User: The target is a peptidase inhibitor I78 family protein from Xanthomonadaceae.

Target sequence: MLSGCISSVGPRVSGSGRCSDESLHWAVGQPANEENMRRISRESGAGLVNPIGPDRSVQKDHRDDRLRVFIDANNVIQAARCE

Starting antibody Fv, with heavy (HC) and light (LC) chains each numbered sequentially: VH: QVQLPESGPRLVKPSETLSLTCSVSGESVNNIETYWTWIRQHPGKGLEWIGNILLSYITKYSPSLKTRLTISIDTSKNQFYLRLNSATAADTAVYYCARYEESLDDDGPYIDLMDVWGQGTTVTVSS VL: DIVMTQSPLSLPVTPGEPASISCRSSQSLLDRSGNNYLDWYLQKPGQSPQLLIYLASNRFSGVPDRFSGSGSGTYFTLKISRVEAEDVGVYYCMQKRRLPLTFGQGTKVEIK

Advisor: All structures and binding outcomes here are predictions, with no measurements behind them.

User: What does HC Y110F, in CDR-H3, do?

Advisor: Predicted binding is essentially unchanged, so the starting design remains the incumbent. The tyrosine only grazes target Q59, while the phenylalanine rests against target I52. The hydroxyl appears dispensable here.

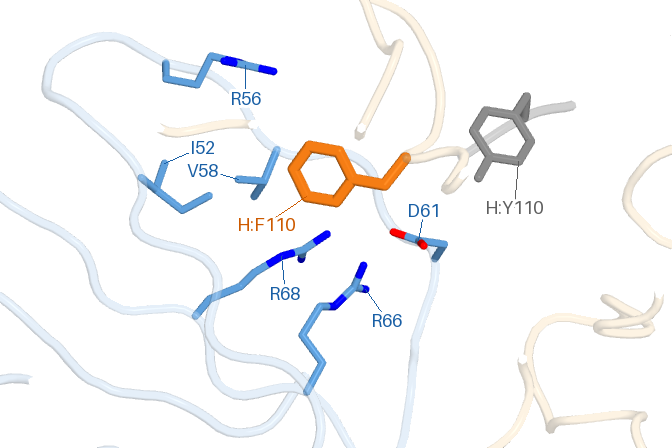
HC Y110F near target I52 and R56, with the old side chain gray, the new one orange and target residues blue. The close-ups each come from a single predicted structure, whose polar contacts are dashed; the text follows the consensus of the predictions, so the two can differ.

User: What about HC L104V with HC D112T, in the same loop?

Advisor: The pair is predicted to be tolerated, with no real gain, and is not kept. Shortening HC L104 removes its packing against target R56, and HC T112 loses the aspartate's faint contact with target R63. Elsewhere, HC Y35 gains packing against target L48, which may compensate.

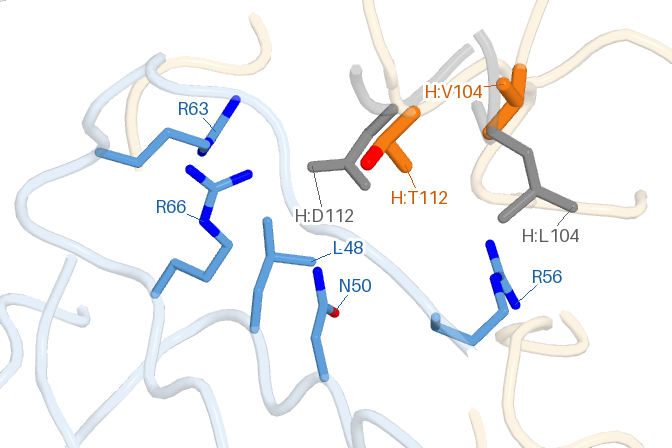
HC L104V and D112T, with target L48, R56 and R63.

User: And HC L104V with HC E33Y, in CDR-H1?

Advisor: Predicted binding is improved, and this variant becomes the incumbent. HC Y33 gives up the glutamate's salt bridge to target R56, but still packs there and hydrogen-bonds to the backbone of target G53. HC V104 again makes no lasting contact. The pose shifts, bringing HC Y110 against R56 too. Aromatic rings suit arginine's flat guanidinium group, a plausible source of the gain, though neither change is tested alone.

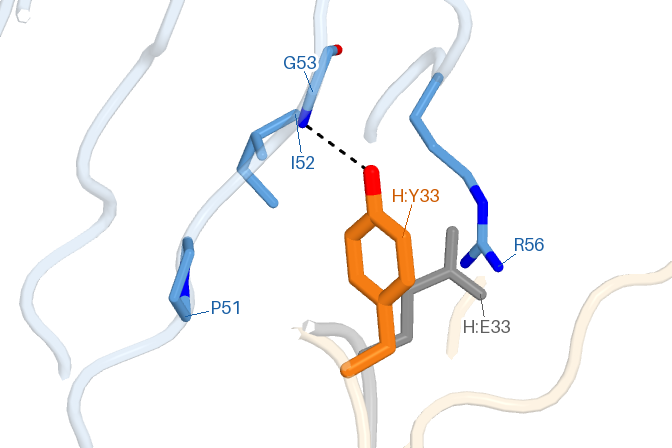
HC E33Y, with target G53 and R56.

User: How does HC Y110W fare with LC R97G, in CDR-L3?

Advisor: The modelled interaction gets weaker, and the variant has no reliable pose. In the incumbent, HC Y110 lies against target R56 and V58, while LC R97 forms a salt bridge with target D64 and a backbone hydrogen bond to target R63. Glycine cannot supply that charge, and tryptophan may be too bulky. Either could be responsible.

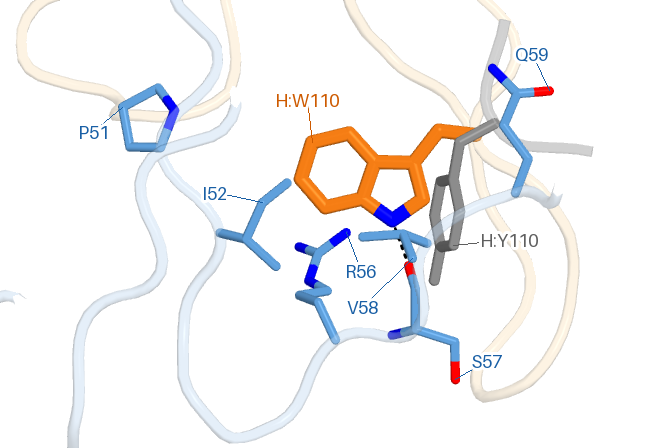
HC Y110W, with target R56, V58 and Q59.

User: What happens with LC R32N and LC S33N, in CDR-L1?

Advisor: Together they reduce predicted binding. LC R32 packs against and hydrogen-bonds to target H62, whereas the shorter asparagine has no lasting contact. LC N33 keeps the serine's packing on target D61 and adds a hydrogen bond to the backbone of target K60, apparently too little to compensate.

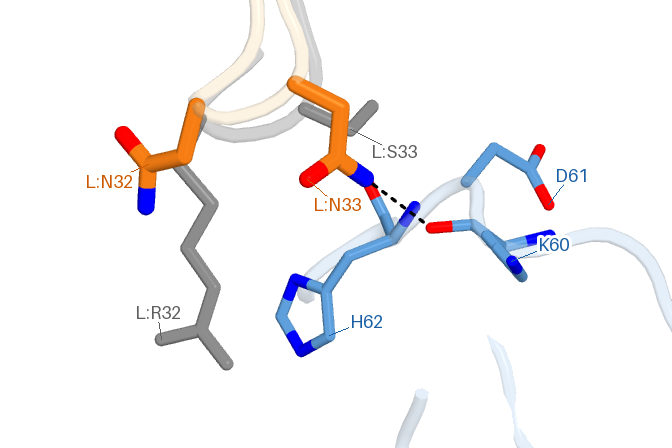
LC R32N and S33N, with target K60, D61 and H62.

User: Suppose LC S33H is combined with LC L99I, in CDR-L3?

Advisor: That is predicted to be severely damaging, and the model cannot place the antibody with confidence. LC S33 normally sits against target D61, and LC L99 against target G47. A histidine ring or a side chain branching nearer the backbone might fit these spots poorly, but their effects cannot be separated.

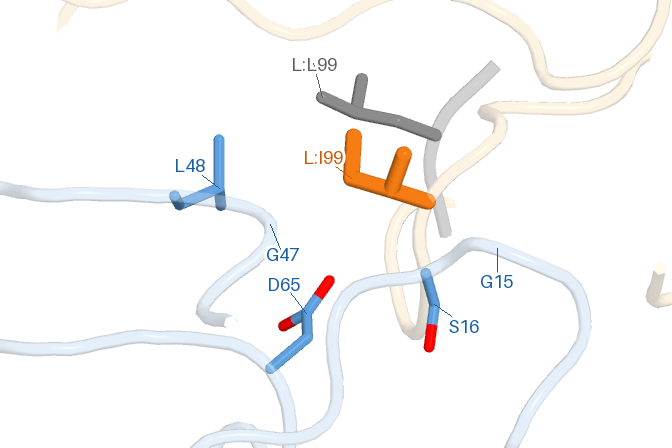
LC L99I, with target G15, S16 and G47.

User: What about LC Y37M alone, in CDR-L1?

Advisor: This variant is far less likely to bind, by the model, and yields no dependable pose. The tyrosine packs against target R63. Flexible methionine lacks its flat face and hydroxyl, which suggests that the ring is an important support for this arginine.

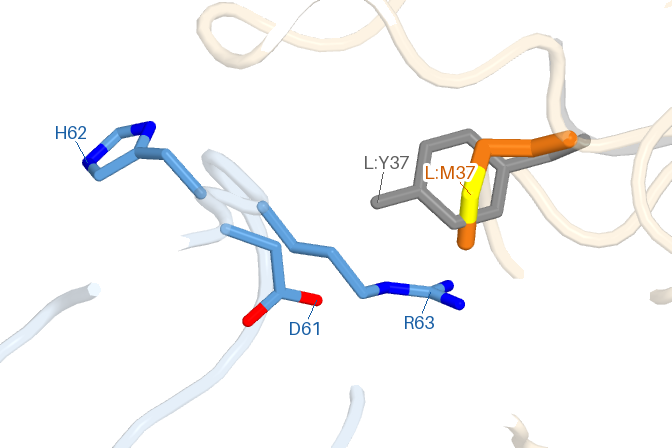
LC Y37M, with target D61, H62 and R63.

User: And HC I32S, in CDR-H1, with HC Y57D, in CDR-H2?

Advisor: The pair is predicted to destabilize the complex greatly, leaving its arrangement uncertain. HC I32 touches target P51, and HC Y57 spreads across E34, M37 and R38 on a target helix. Both changes remove packing surface, and aspartate could also be repelled by E34, but neither is isolated.

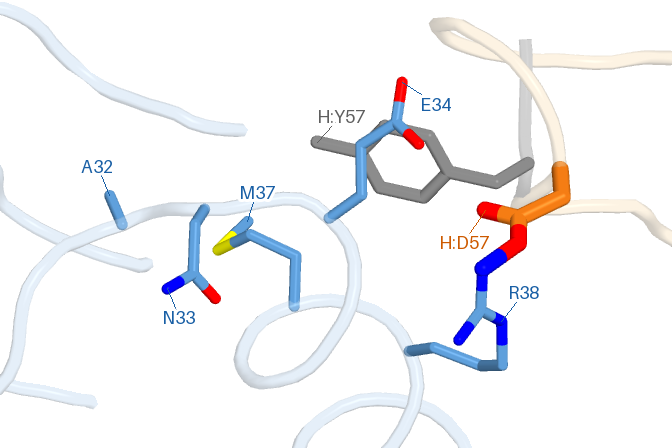
HC Y57D, with target E34, M37 and R38.

User: What do HC I58G, in CDR-H2, and HC G108D, in CDR-H3, do?

Advisor: Predicted binding is sharply reduced, and no trustworthy pose emerges. HC I58 covers target M37 and V49, a hydrophobic patch that glycine has no side chain to fill. HC G108 has no regular target contact, but replacing it could disturb the loop's shape, so both changes remain suspects.

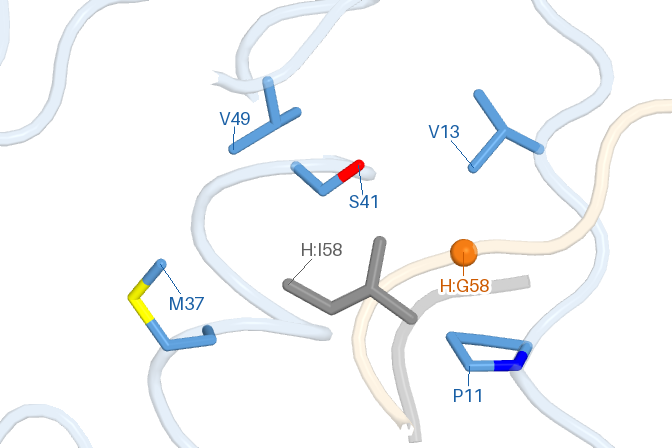
HC I58G, with target M37, S41 and V49.

User: How about reversing a charge with LC K96D, in CDR-L3?

Advisor: The modelled interaction stays about as strong, so the incumbent stands. Both residues hydrogen-bond to target R63 through their own backbone, and aspartate adds a salt bridge to it. The cost of stripping water from the charges may cancel that attraction.

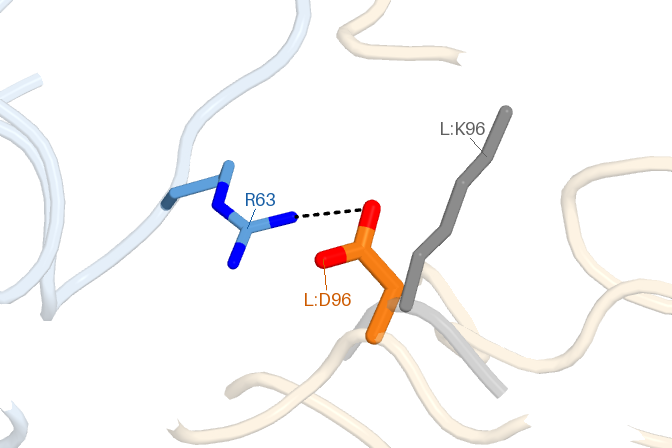
LC K96D, with target R63.

User: And HC Y61N, beside the tip of CDR-H2?

Advisor: It is predicted to be damaging. Neither residue holds a consistent contact with the target, so the contacts do not explain the loss. The ring may help support the antibody's own structure.

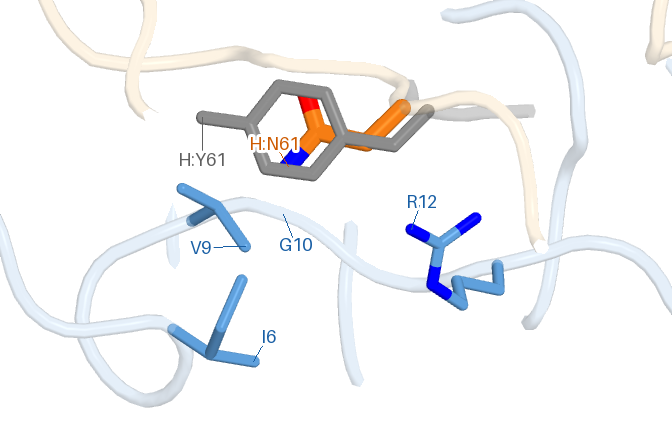
HC Y61N, with target V9, G10 and R12.

User: What about HC T59E, in CDR-H2, with LC S33D?

Advisor: The modelled interaction weakens. HC E59 forms a salt bridge with target R38, where threonine had no stable contact. LC D33 keeps the packing on target D61 and adds packing and a hydrogen bond at target H62, the latter to its backbone. However, it also places a negative charge beside D61, and that repulsion may outweigh the additions.

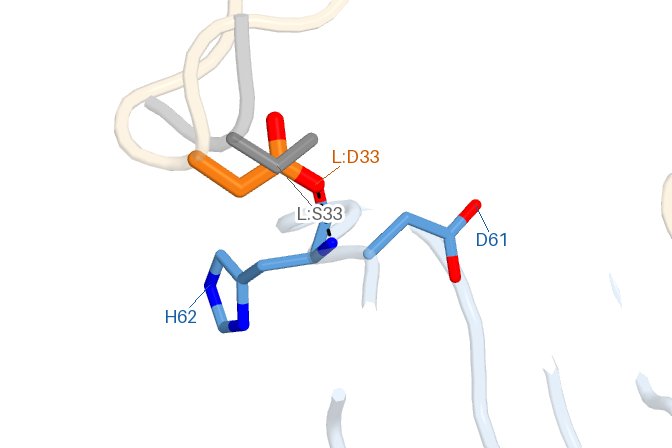
LC S33D, with target D61 and H62.

User: How do HC Y33T and HC E102A, in CDR-H3, fare together?

Advisor: They are predicted to destabilize the complex. HC T33 loses the tyrosine's contacts with target G53 and R56, and HC A102 loses the glutamate's marginal ones with target N50 and I52. The pose also moves, separating HC I58 from target M37 and HC Y110 from R56. The damage may therefore extend beyond the two changed sites.

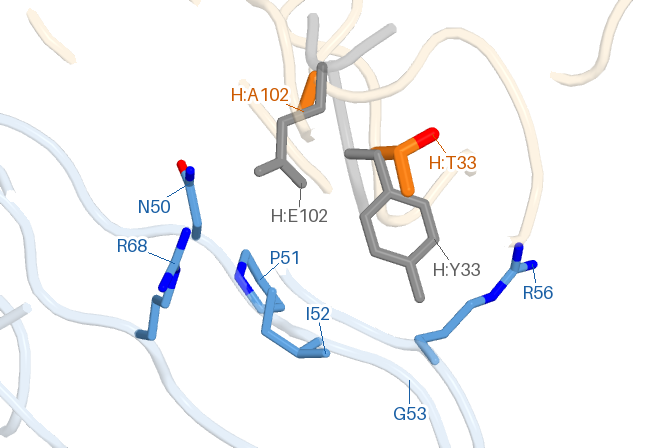
HC Y33T and E102A, with target N50, I52, G53 and R56.

User: What if HC I32S is paired with HC K60W, in CDR-H2?

Advisor: This is predicted to be advantageous, and both changes enter the incumbent. HC S32 still touches target P51. Like the lysine, HC W60 hydrogen-bonds to the backbone of target A46 and packs on G47, but it also bonds to G47's backbone and covers target V13, L48 and V49.

HC Y35 gains contacts with target L48 and N50, and HC Y61 with target R12. Meanwhile, HC Y33 lets go of target G53 and R56, and HC I58 leaves V49. The broad indole plausibly suits this largely nonpolar surface, though its contribution is not isolated. Serine is evidently acceptable here, which points toward HC Y57D in the earlier pairing.

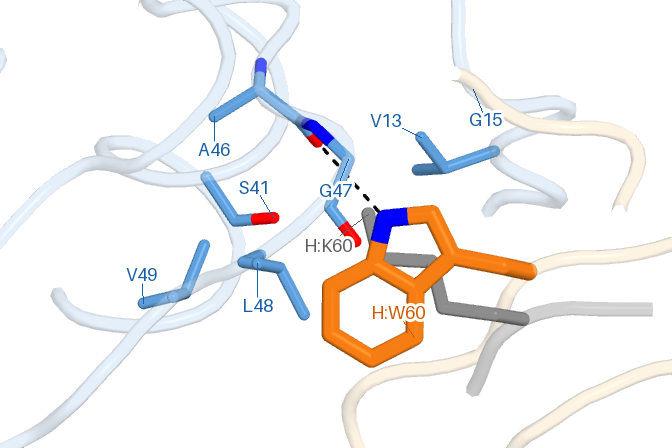
HC K60W, with target V13, A46, G47, L48 and V49.

User: What does LC L99V do?

Advisor: It makes binding less likely, by the model. Valine still packs against target G47, while HC E102 loses a hydrogen bond to target N50 and HC D112 gains one to target Q59. The contacts offer no clear cause. Isoleucine here was also part of an unfavorable variant, so branching close to the backbone may be a poor fit.

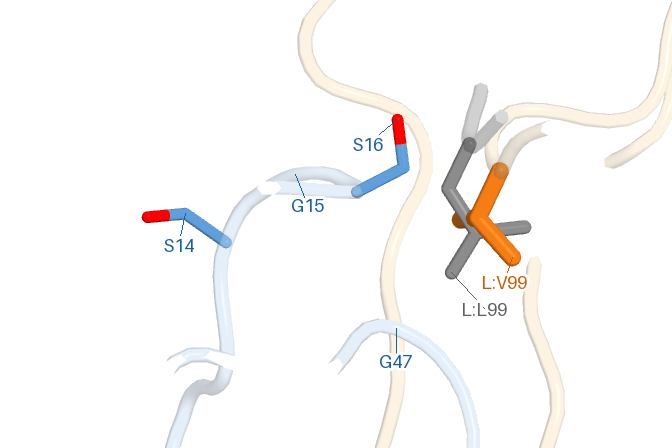
LC L99V, with target G15, S16 and G47.

User: And HC I58L?

Advisor: The modelled interaction gets stronger, making this the incumbent. Isoleucine touches target M37 and S41; leucine keeps M37 and trades S41 for target R38 and V49. Moving the branch outward seems to let the same hydrophobic bulk span the helix and the neighboring strand.

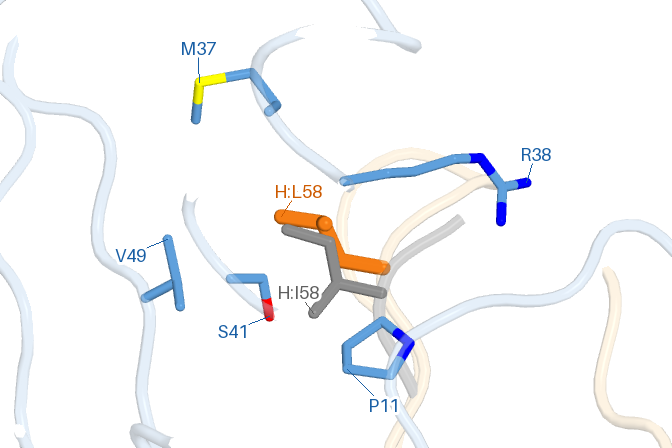
HC I58L, with target M37, R38, S41 and V49.

User: What about HC I111T, in CDR-H3?

Advisor: The change is predicted to stabilize the complex and is kept. Isoleucine only brushes target Q59, and threonine makes no persistent contact, so the contacts leave the gain unexplained. A smaller, more polar residue may simply suit the loop.

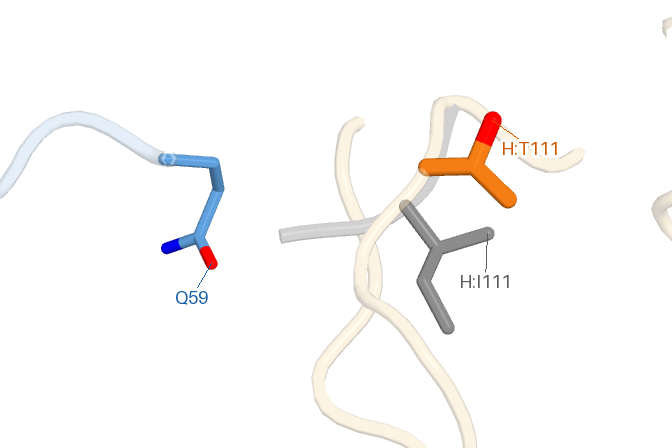
HC I111T, with target Q59.

User: Which design is best overall?

Advisor: The one carrying HC I32S, E33Y, I58L, K60W, L104V and I111T, with the LC unchanged. Its predicted binding is greatly improved over the start, and its interface is modelled with confidence.

Its sequence is: VH: QVQLPESGPRLVKPSETLSLTCSVSGESVNNSYTYWTWIRQHPGKGLEWIGNILLSYLTWYSPSLKTRLTISIDTSKNQFYLRLNSATAADTAVYYCARYEESVDDDGPYTDLMDVWGQGTTVTVSS VL: DIVMTQSPLSLPVTPGEPASISCRSSQSLLDRSGNNYLDWYLQKPGQSPQLLIYLASNRFSGVPDRFSGSGSGTYFTLKISRVEAEDVGVYYCMQKRRLPLTFGQGTKVEIK

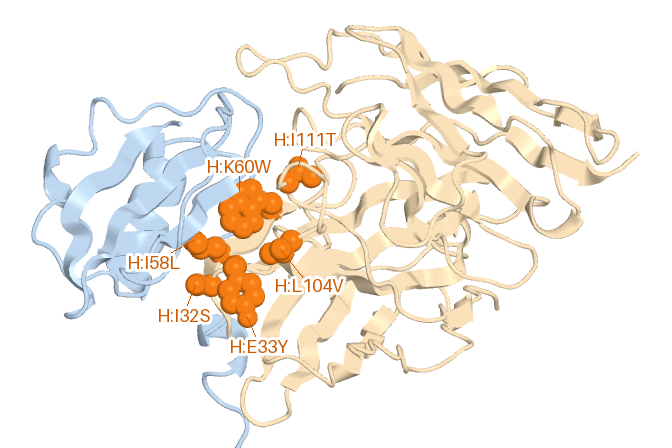
The final complex, with the target pale blue, the binder pale orange and side chains that differ from the start as orange spheres.

User: What does this target want from a binder?

Advisor: The predictions favor broad packing over target A46 to P51 and the adjacent helix. HC W60 supplies a large ring and hydrogen bonds to the target backbone, HC L58 spans target M37, R38 and V49, and HC Y57 covers the helix. HC Y35 hydrogen-bonds along the strand, while target P51 meets HC L54 and accepts a small residue at HC 32. Leucine is preferred at LC 99, against target G47.

At the target's D61 to D64 loop, they favor aromatic LC Y37 against R63, long LC R32 against H62, small neutral LC S33 beside D61, and positive LC R97 and R98 facing D64. In the final model, HC E102 pairs with target R56, and HC Y61, L69 and T70 engage target R12.

They disfavor replacing LC Y37 with methionine, HC Y61 with asparagine or LC L99 with valine. Evidence from paired changes also argues against stripping the side chains at HC 57 and 58 or placing an acid beside target D61. Extra salt bridges bring no predicted gain in these variants, so the predictions favor well-fitting aromatic and hydrophobic side chains over added charge.